Tuning a nanobody against an OmpR/PhoB-type domain

The target is an OmpR/PhoB-type domain-containing protein from the Terrabacteria group.

Target sequence: MPAHQVQRGTEQIALTPLEFDLLVALARKPRQVFTREVLLEQVWGYRHAADTRLVNVHVQRLRSKVETDPEHPEVVLTVRGVGYKAGPP

Starting nanobody, numbered sequentially along the chain: QVQLAETGGGLVQPGGARTLSCAASESLLNSNGMGWYRQAPGKPRELVAEILIAGIFRYGDSLKGRFTISRDNAANTVNLQMNNLAPEDTALYYCNAKQVSLNPYADYWGQGTQVTVSS

Predicted complex (target, then binder):
Amino acid sequence: MPAHQVQRGTEQIALTPLEFDLLVALARKPRQVFTREVLLEQVWGYRHAADTRLVNVHVQRLRSKVETDPEHPEVVLTVRGVGYKAGPP
Amino acid sequence: QVQLAETGGGLVQPGGARTLSCAASESLLNSNGMGWYRQAPGKPRELVAEILIAGIFRYGDSLKGRFTISRDNAANTVNLQMNNLAPEDTALYYCNAKQVSLNPYADYWGQGTQVTVSS
């Protein structure tokens, strides 16, 4: 069972493979705003229309682990009406 | 054309400490995915530390707790603080940048700086 360990300050954070893949997808293109549809394809591998609420649920889970305050995110940002992007470096 | 320059290597006694620095060109400093890898003779290259995204870091499994990566924006460097060094830490240490503003598949490597831990 792969555990993907990341660190914030001195705090060790274990991510599921999907949470890690989502974080990496955003991180690798820091200026790109990803639509939920693009994320479904790139992270979940869905090639056809699927319920985009799945992306929202996993963003919430990722935020609960990596954000200092998930209600005011700095790592995974929402672009209202479009999707999600990485926070600034 | 040279994008990354490592400094800080050399001979260190066991238990000692050392800071490696990676000076990066301006275009690379705005990218996530900067970090350090190492390769000892006869072994594959392995992750030492990476700045993954906004305050989130990743470290190699065997190095946890002894090494700290940081970015110094004033100096335009990515630094690796290494503590309590042991002979198994002897390796060529490379700076790496994975994500630049150009085509998303660009990967940059420094020439490497040798760290040798001996008594």
């Amino acid at each position: 069972m792969p555990a993907h360990q990341v660190q914030r300050g001195t705090e060790q954070i274990a991510l599921t493979p999907l949470e890690f893949d989502l974080l990496v997808a955003l991180a690798r293109k820091p200026r790109q705003v990803f639509t939920r549809e693009v994320l479904l394809e790139q992270v979940w591998g869905y090639r056809h229309a699927a319920d985009t609420r799945l992306v929202n649920v996993h963003v919430q889970r990722l935020r609960s682990k990596v954000e200092t305050d998930p209600e005011h995110p700095e790592v995974v940002l929402t672009v209202r009406g479009v999707g999600y992007k990485a926070g600034p470096p | 054309q040279v994008q990354l320059a490592e400094t800080g290597g050399g001979l260190v006694q066991p238990g000692g400490a050392r800071t490696l620095s990676c000076a990066a060109s301006e275009s690379l400093l705005n990218s996530n995915g900067m970090g350090w890898y190492r390769q000892a003779p006869g072994k594959p290259r392995e992750l030492v530390a990476e700045i993954l995204i906004a305050g989130i870091f990743r470290y190699g499994d065997s190095l946890k707790g002894r090494f700290t990566i940081s970015r110094d924006n004033a100096a335009n460097t990515v630094n690796l603080q290494m503590n309590n060094l042991a002979p198994e830490d002897t390796a060529l240490y490379y700076c790496n940048a994975k994500q630049v503003s150009l085509n998303p598949y660009a990967d940059y490597w420094g020439q490497g700086t040798q760290v040798t831990v001996s008594s």

Every structure and outcome here comes from computation, not from an assay.

The first variant carries E50N, which is predicted to impair binding severely relative to the starting design, the initial incumbent. Glu50, in the binder's CDR2, has no consistent contact with the target, yet with the shorter, neutral asparagine the nanobody can no longer be placed on the target with confidence. The starting contacts do not explain the loss, and Glu50 stays.

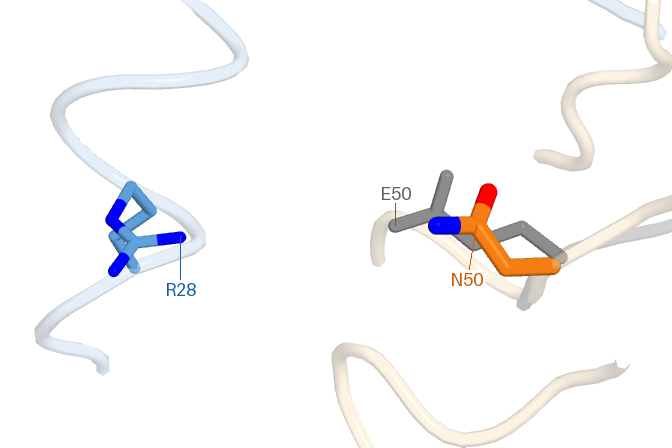
E50N near target Arg28, with the old side chain in gray, the new one in orange and the target in blue. The close-ups each come from a single predicted structure, whose polar contacts are dashed; a bond that most other predictions lack is treated as absent in the text.

With N32R, in CDR1, computed binding goes down sharply. The binder's Asn32 only grazes Pro30 and Pro89 in the target's loops, and the arginine variant yields no reliable model of the complex. A long, charged side chain may be hard to accommodate beside these prolines, though there are no new contacts to confirm it. The mutation is dropped.

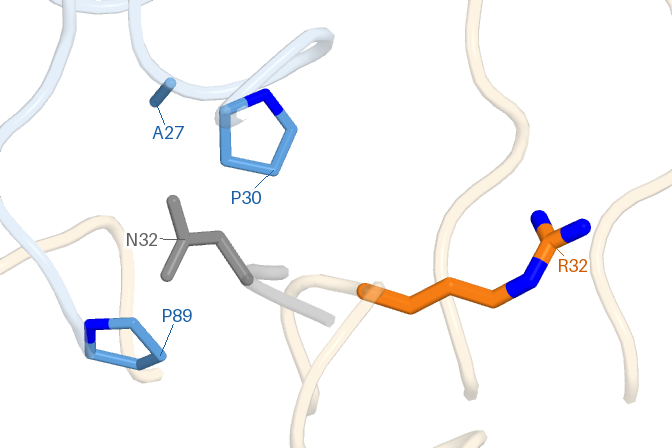
N32R laid onto the earlier design's pose, with target Ala27, Pro30 and Pro89.

The CDR2 mutation I56N is predicted to impair binding greatly. The binder's Ile56 rests against target Val6 and Arg8, on a strand, and Val75, in a loop. With asparagine, no clear binding arrangement emerges. An amide is similar in size to isoleucine but needs hydrogen-bond partners, which valine side chains cannot supply, so the likely problem is polarity. The starting design remains the incumbent.

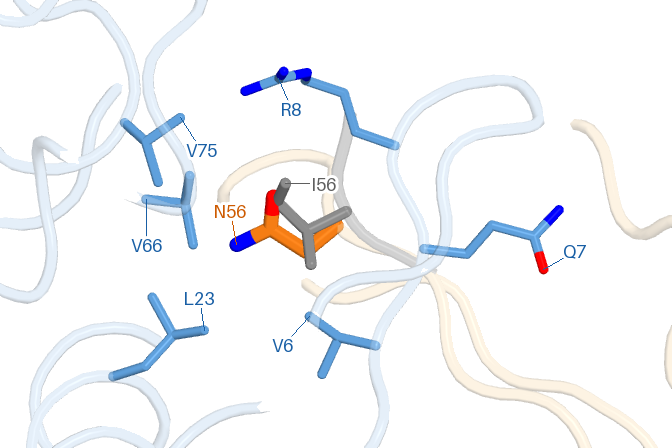
I56N superimposed on the earlier pose, among target residues including Val6, Arg8 and Val75.

Next comes L52V, also in CDR2, and computed binding goes up. Leu52 touches target Leu23, whereas Val52 lies against both Phe20 and Leu23 on the target's helical surface. Elsewhere, binder Asn32 gains contact with target Ala27, and binder Ala54 with target Pro89. A smaller side chain can thus reach more of the target, perhaps because it lets the surrounding loops settle closer. This variant becomes the incumbent.

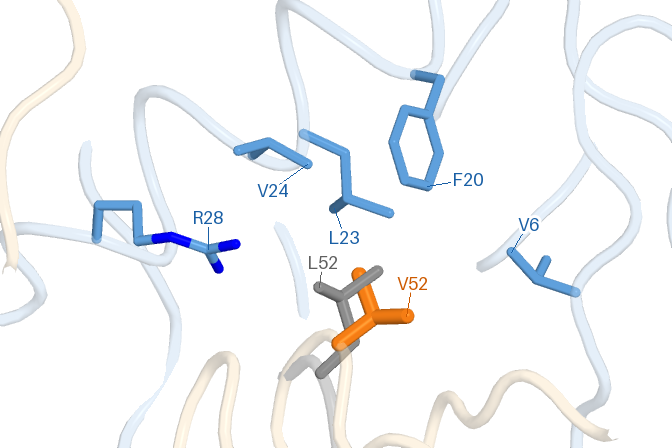
L52V with target Val6, Phe20, Leu23, Val24 and Arg28.

On that background, K98Y in CDR3 is predicted to impair binding. The binder's Lys98 lies against Arg28 on a target helix, bringing two positive charges close together. Tyrosine keeps the contact and removes the apparent repulsion, so the contacts alone do not account for the decline. Lysine's slender, flexible chain may fit this spot better than a rigid ring. Lys98 is retained.

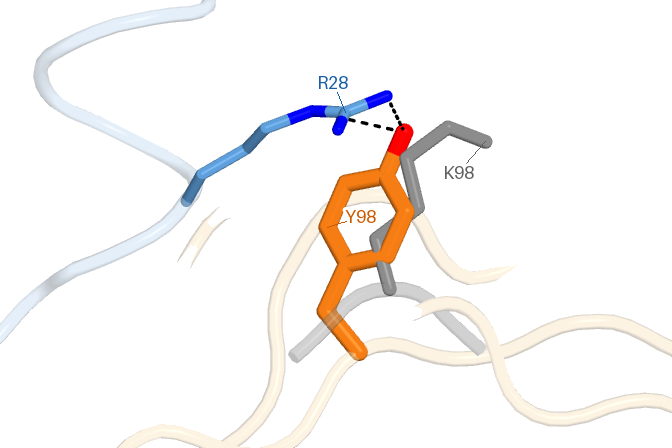
K98Y beside target Arg28, with the old binder laid onto the new pose.

When the variant is I56R, computed binding goes down steeply. In the incumbent, binder Ile56 nestles among target Val6, Arg8 and Val66, but with arginine the nanobody's placement becomes uncertain. The mutation would put a large charged group in a mostly nonpolar site, and the loss of hydrophobic packing is a plausible cause, as it is for asparagine. The incumbent stands.

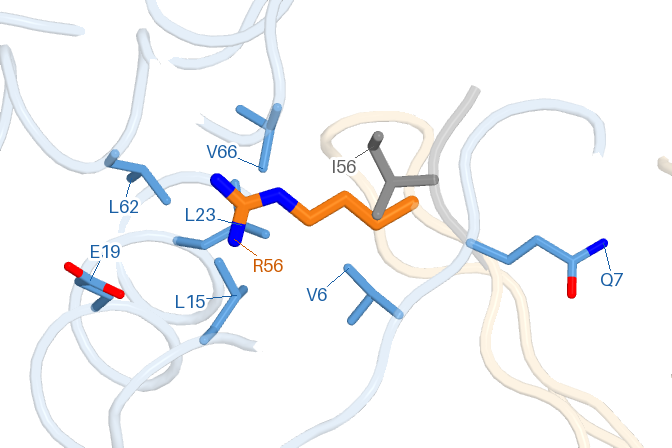
I56R laid onto the earlier pose, with target residues including Val6, Leu15, Glu19, Leu62 and Val66.

Y59H, in CDR2, leaves computed binding essentially unchanged. The binder's Tyr59 leans on Gln7 of the target strand, and histidine preserves that contact while adding a hydrogen bond to the same residue. A new hydrogen bond need not bring a net gain, since both partners may give up bonds to water to form it. The incumbent keeps Tyr59.

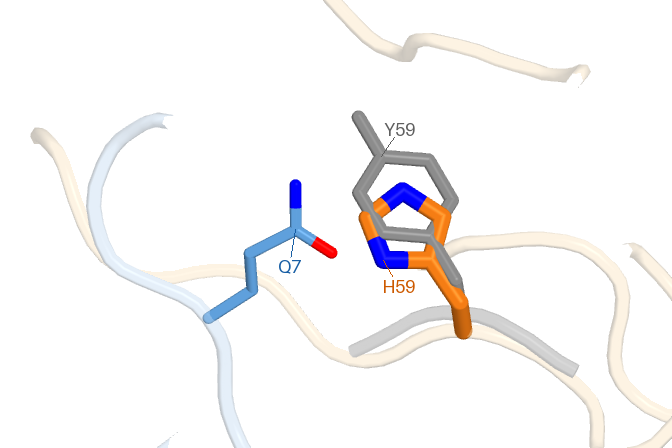
Y59H next to target Gln7.

The mutation K98R is predicted to impair binding. Like lysine, the binder's Arg98 sits against target Arg28 with their positive charges close. Because charge and contact partner are both preserved, the difference may lie in shape, with the broad guanidinium group fitting less well than lysine's small amino tip. The variant is set aside.

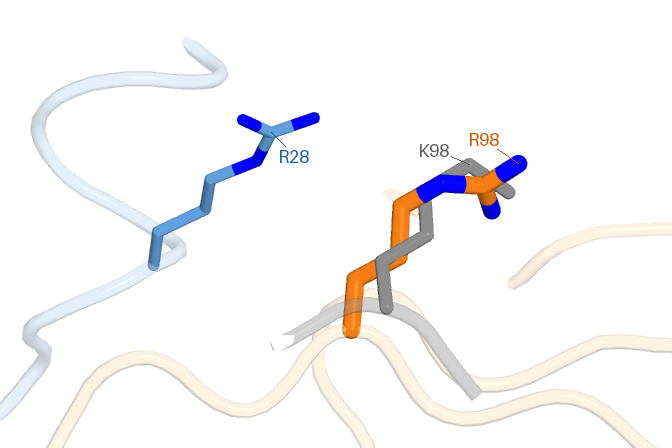
K98R next to target Arg28.

With I56A, computed binding goes down by a wide margin. Alanine trims away most of the binder side chain that meets target Val6, Arg8 and Val66, and no dependable bound arrangement remains. This mutation adds neither charge nor polarity, which suggests that being nonpolar is not enough and that the residue must also fill the space. Ile56 stays.

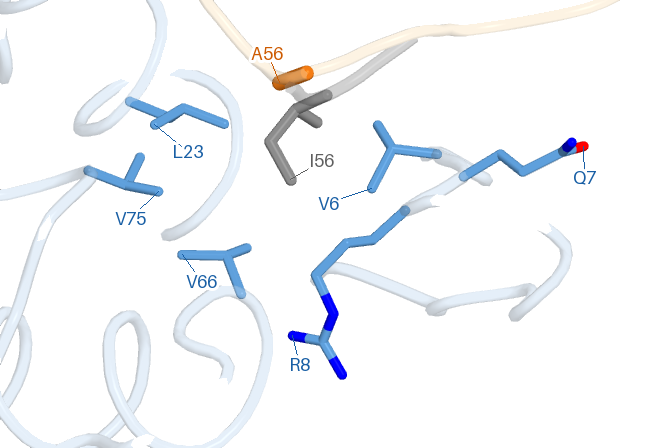
I56A superimposed on the earlier pose, near target Val6, Arg8, Val66 and Val75.

In CDR1, G33P is predicted to impair binding. Gly33 has no lasting contact with the target, and proline only brushes target Arg28. Farther away, binder Phe57 gains packing against target Gln7, and binder Asp107 forms a salt bridge with Arg28. However, binder Asn32 loses its hydrogen bond to the backbone of target Ala27, and binder Ile53 comes away from target Leu23. Proline's constrained backbone may reshape the loop, exchanging useful contacts for less useful ones. Glycine is kept.

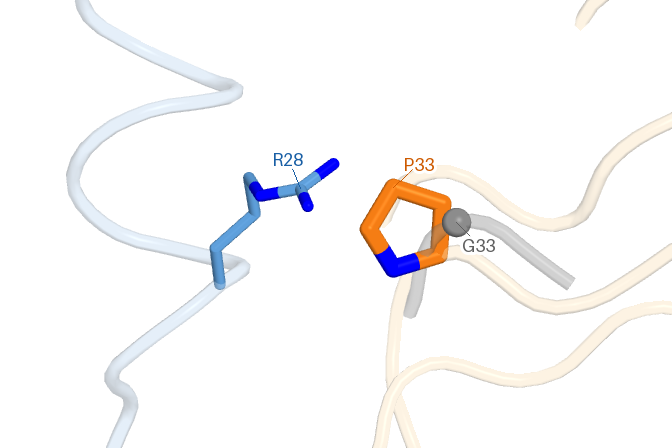
G33P with target Arg28.

For I56D, computed binding goes down heavily. The packing of binder Ile56 against target Val6, Arg8 and Val66 gives way to a complex that cannot be modelled reliably. Aspartate might seem a natural partner for Arg8, but burying a carboxylate beside valines is costly. Polar, positive, small and negative replacements all point to a need for hydrophobic bulk here, and the incumbent holds.

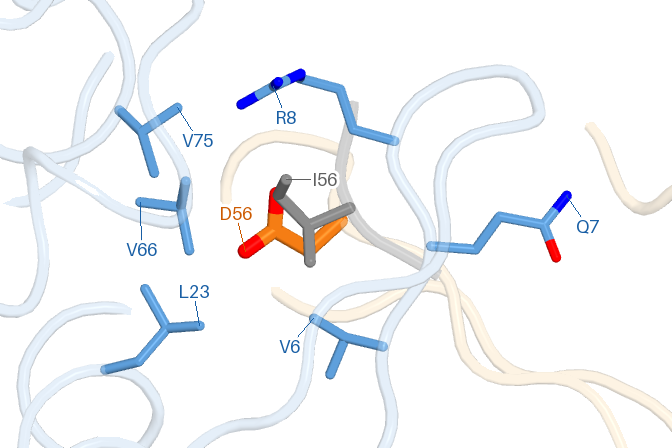
I56D laid onto the earlier pose, near target Val6, Arg8, Leu23 and Val66.

The CDR2 mutation R58N makes little difference to computed binding. The binder's Arg58 lies against target Phe20, while asparagine instead forms a hydrogen bond with His4 on the target strand. One interaction appears to compensate for the other, so this position can accept at least two quite different side chains. Arg58 is carried forward.

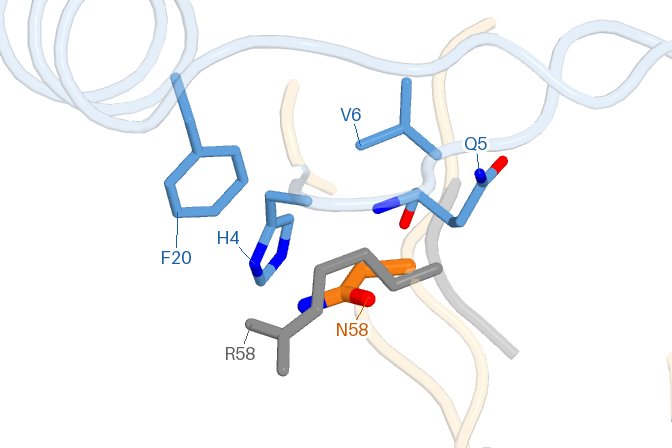
R58N with target His4, Gln5, Val6 and Phe20.

V52M is predicted to impair binding strongly. The binder's Val52 meets target Phe20 and Leu23, but methionine keeps only Leu23. Binder Asn32 loses both its hydrogen bond and its packing with target Ala27, and binder Ala54 leaves target Pro89 for Val75, which binder Ile56 also picks up. The pattern resembles the starting design with leucine, supporting the idea that a longer side chain at position 52 seats the nanobody less favorably. Valine remains.

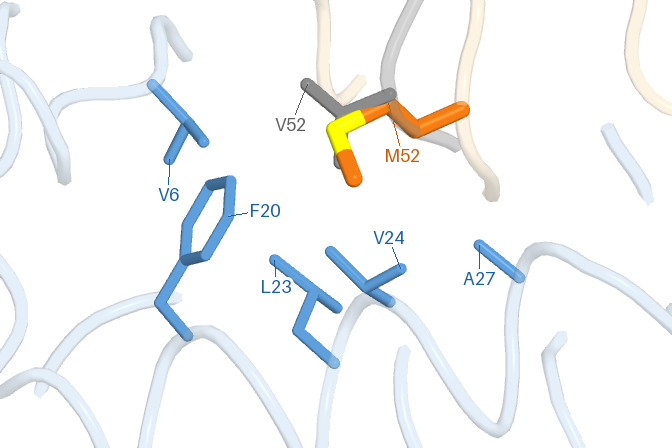
V52M with target Val6, Phe20, Leu23, Val24 and Ala27.

With N32D, computed binding goes down sharply. In the incumbent, binder Asn32 rests on target Ala27 and hydrogen-bonds to its backbone, whereas aspartate makes only glancing contact with target Ala27 and Pro30. The two side chains have nearly the same shape, but aspartate lacks the amide group that can donate a hydrogen bond to a backbone carbonyl. Together with N32R, this suggests a need for a compact, neutral donor. Asn32 is retained.

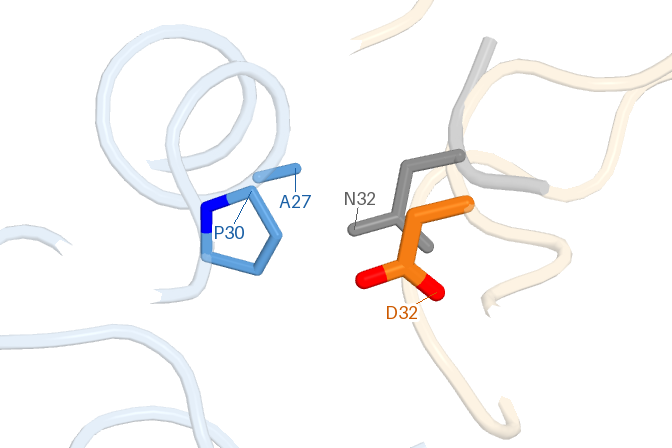
N32D beside target Ala27 and Pro30.

The variant K98I is predicted to impair binding severely. Where binder Lys98 lies along target Arg28, the shorter, branched isoleucine scarcely reaches it. Tyrosine and arginine both maintain that contact and cost less, so reaching Arg28 seems to matter more than avoiding its charge. Lysine stays in the incumbent.

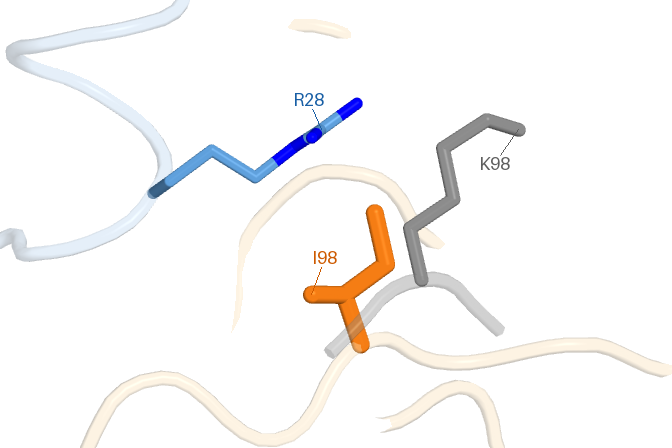
K98I next to target Arg28.

After A54P, in CDR2, computed binding stays about level. Alanine and proline both sit against Pro89 in a target loop. The binder's backbone apparently tolerates a ring here more readily than at position 33, but the extra carbons find no new partner. The mutation is not adopted.

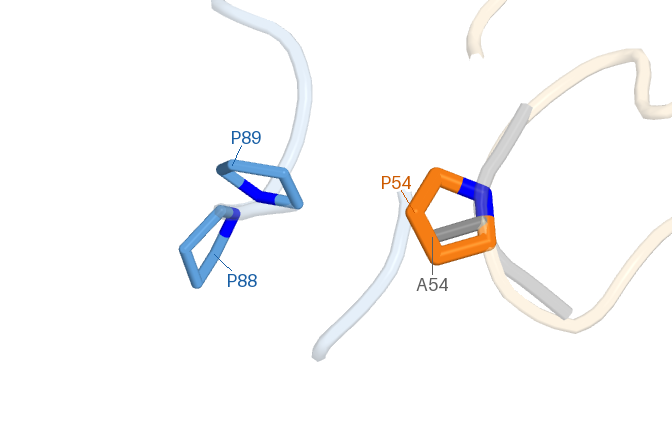
A54P beside target Pro88 and Pro89.

I53S, in CDR2, is predicted to improve binding. The binder's Ile53 contacts target Leu23, Ala27, Val75 and Ala86, and serine retains only Leu23. Meanwhile, binder Ile56 adds target Val75 to its partners. The contacts do not fully explain the gain, and no hydrogen bond from serine to the target appears. One possibility is that isoleucine crowds the site and a smaller residue lets Ile56 settle in more completely. This variant becomes the incumbent.

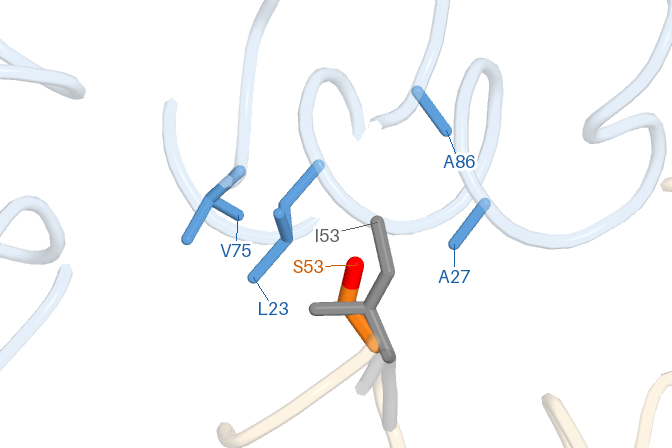
I53S with target Leu23, Ala27, Val75 and Ala86.

With Y105N, in CDR3, computed binding goes down a long way. The binder's Tyr105 only skims target Arg28, and asparagine makes no persistent contact. Further losses appear in CDR1, where binder Asn30 parts from target Pro30 and binder Asn32 loses its hydrogen bond to the backbone of target Ala27. The aromatic ring may therefore help hold the binding loops in position. Tyr105 is kept.

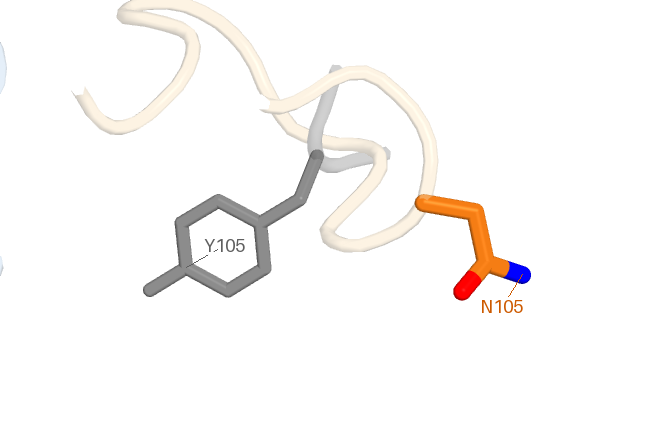
Y105N, with the old binder laid onto the new pose and no target residue close enough to draw.

The best design overall combines L52V and I53S. It is predicted to bind far better than the starting nanobody, although confidence in its modelled interface is only moderate.

Final nanobody: QVQLAETGGGLVQPGGARTLSCAASESLLNSNGMGWYRQAPGKPRELVAEIVSAGIFRYGDSLKGRFTISRDNAANTVNLQMNNLAPEDTALYYCNAKQVSLNPYADYWGQGTQVTVSS

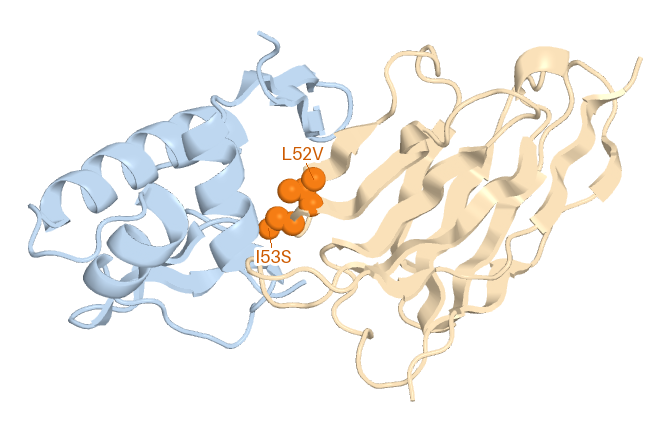
The final complex, with the target in pale blue, the binder in pale orange and the side chains changed by L52V and I53S as orange spheres.

The predictions favor a binder whose CDR2 covers the nonpolar surface between the target's strand and helices. Binder position 56 needs hydrophobic bulk, supplied by isoleucine against target Val6, Arg8, Val66 and Val75. Beside it, binder Phe57 forms a backbone-to-backbone hydrogen bond with target Gln7. Smaller side chains are preferred at binder positions 52 and 53, with valine against target Phe20 and Leu23 and serine against Leu23. Binder positions 54, 58 and 59 each tolerate the one alternative tried, without predicted gain.

Around that core, the models favor binder Asn32 bonding to the backbone of target Ala27, and binder Lys98 reaching target Arg28 despite their like charges. They also favor keeping binder Glu50, which forms a salt bridge with Arg28 in the final complex. The binder changes to avoid are small, polar or charged residues at 56, longer chains at 52, charged residues at 32, proline at 33, and broader or branched substitutes for lysine at 98. Asparagine at 50 or 105 is also strongly disfavored, so a residue with little direct contact should not be assumed free to change.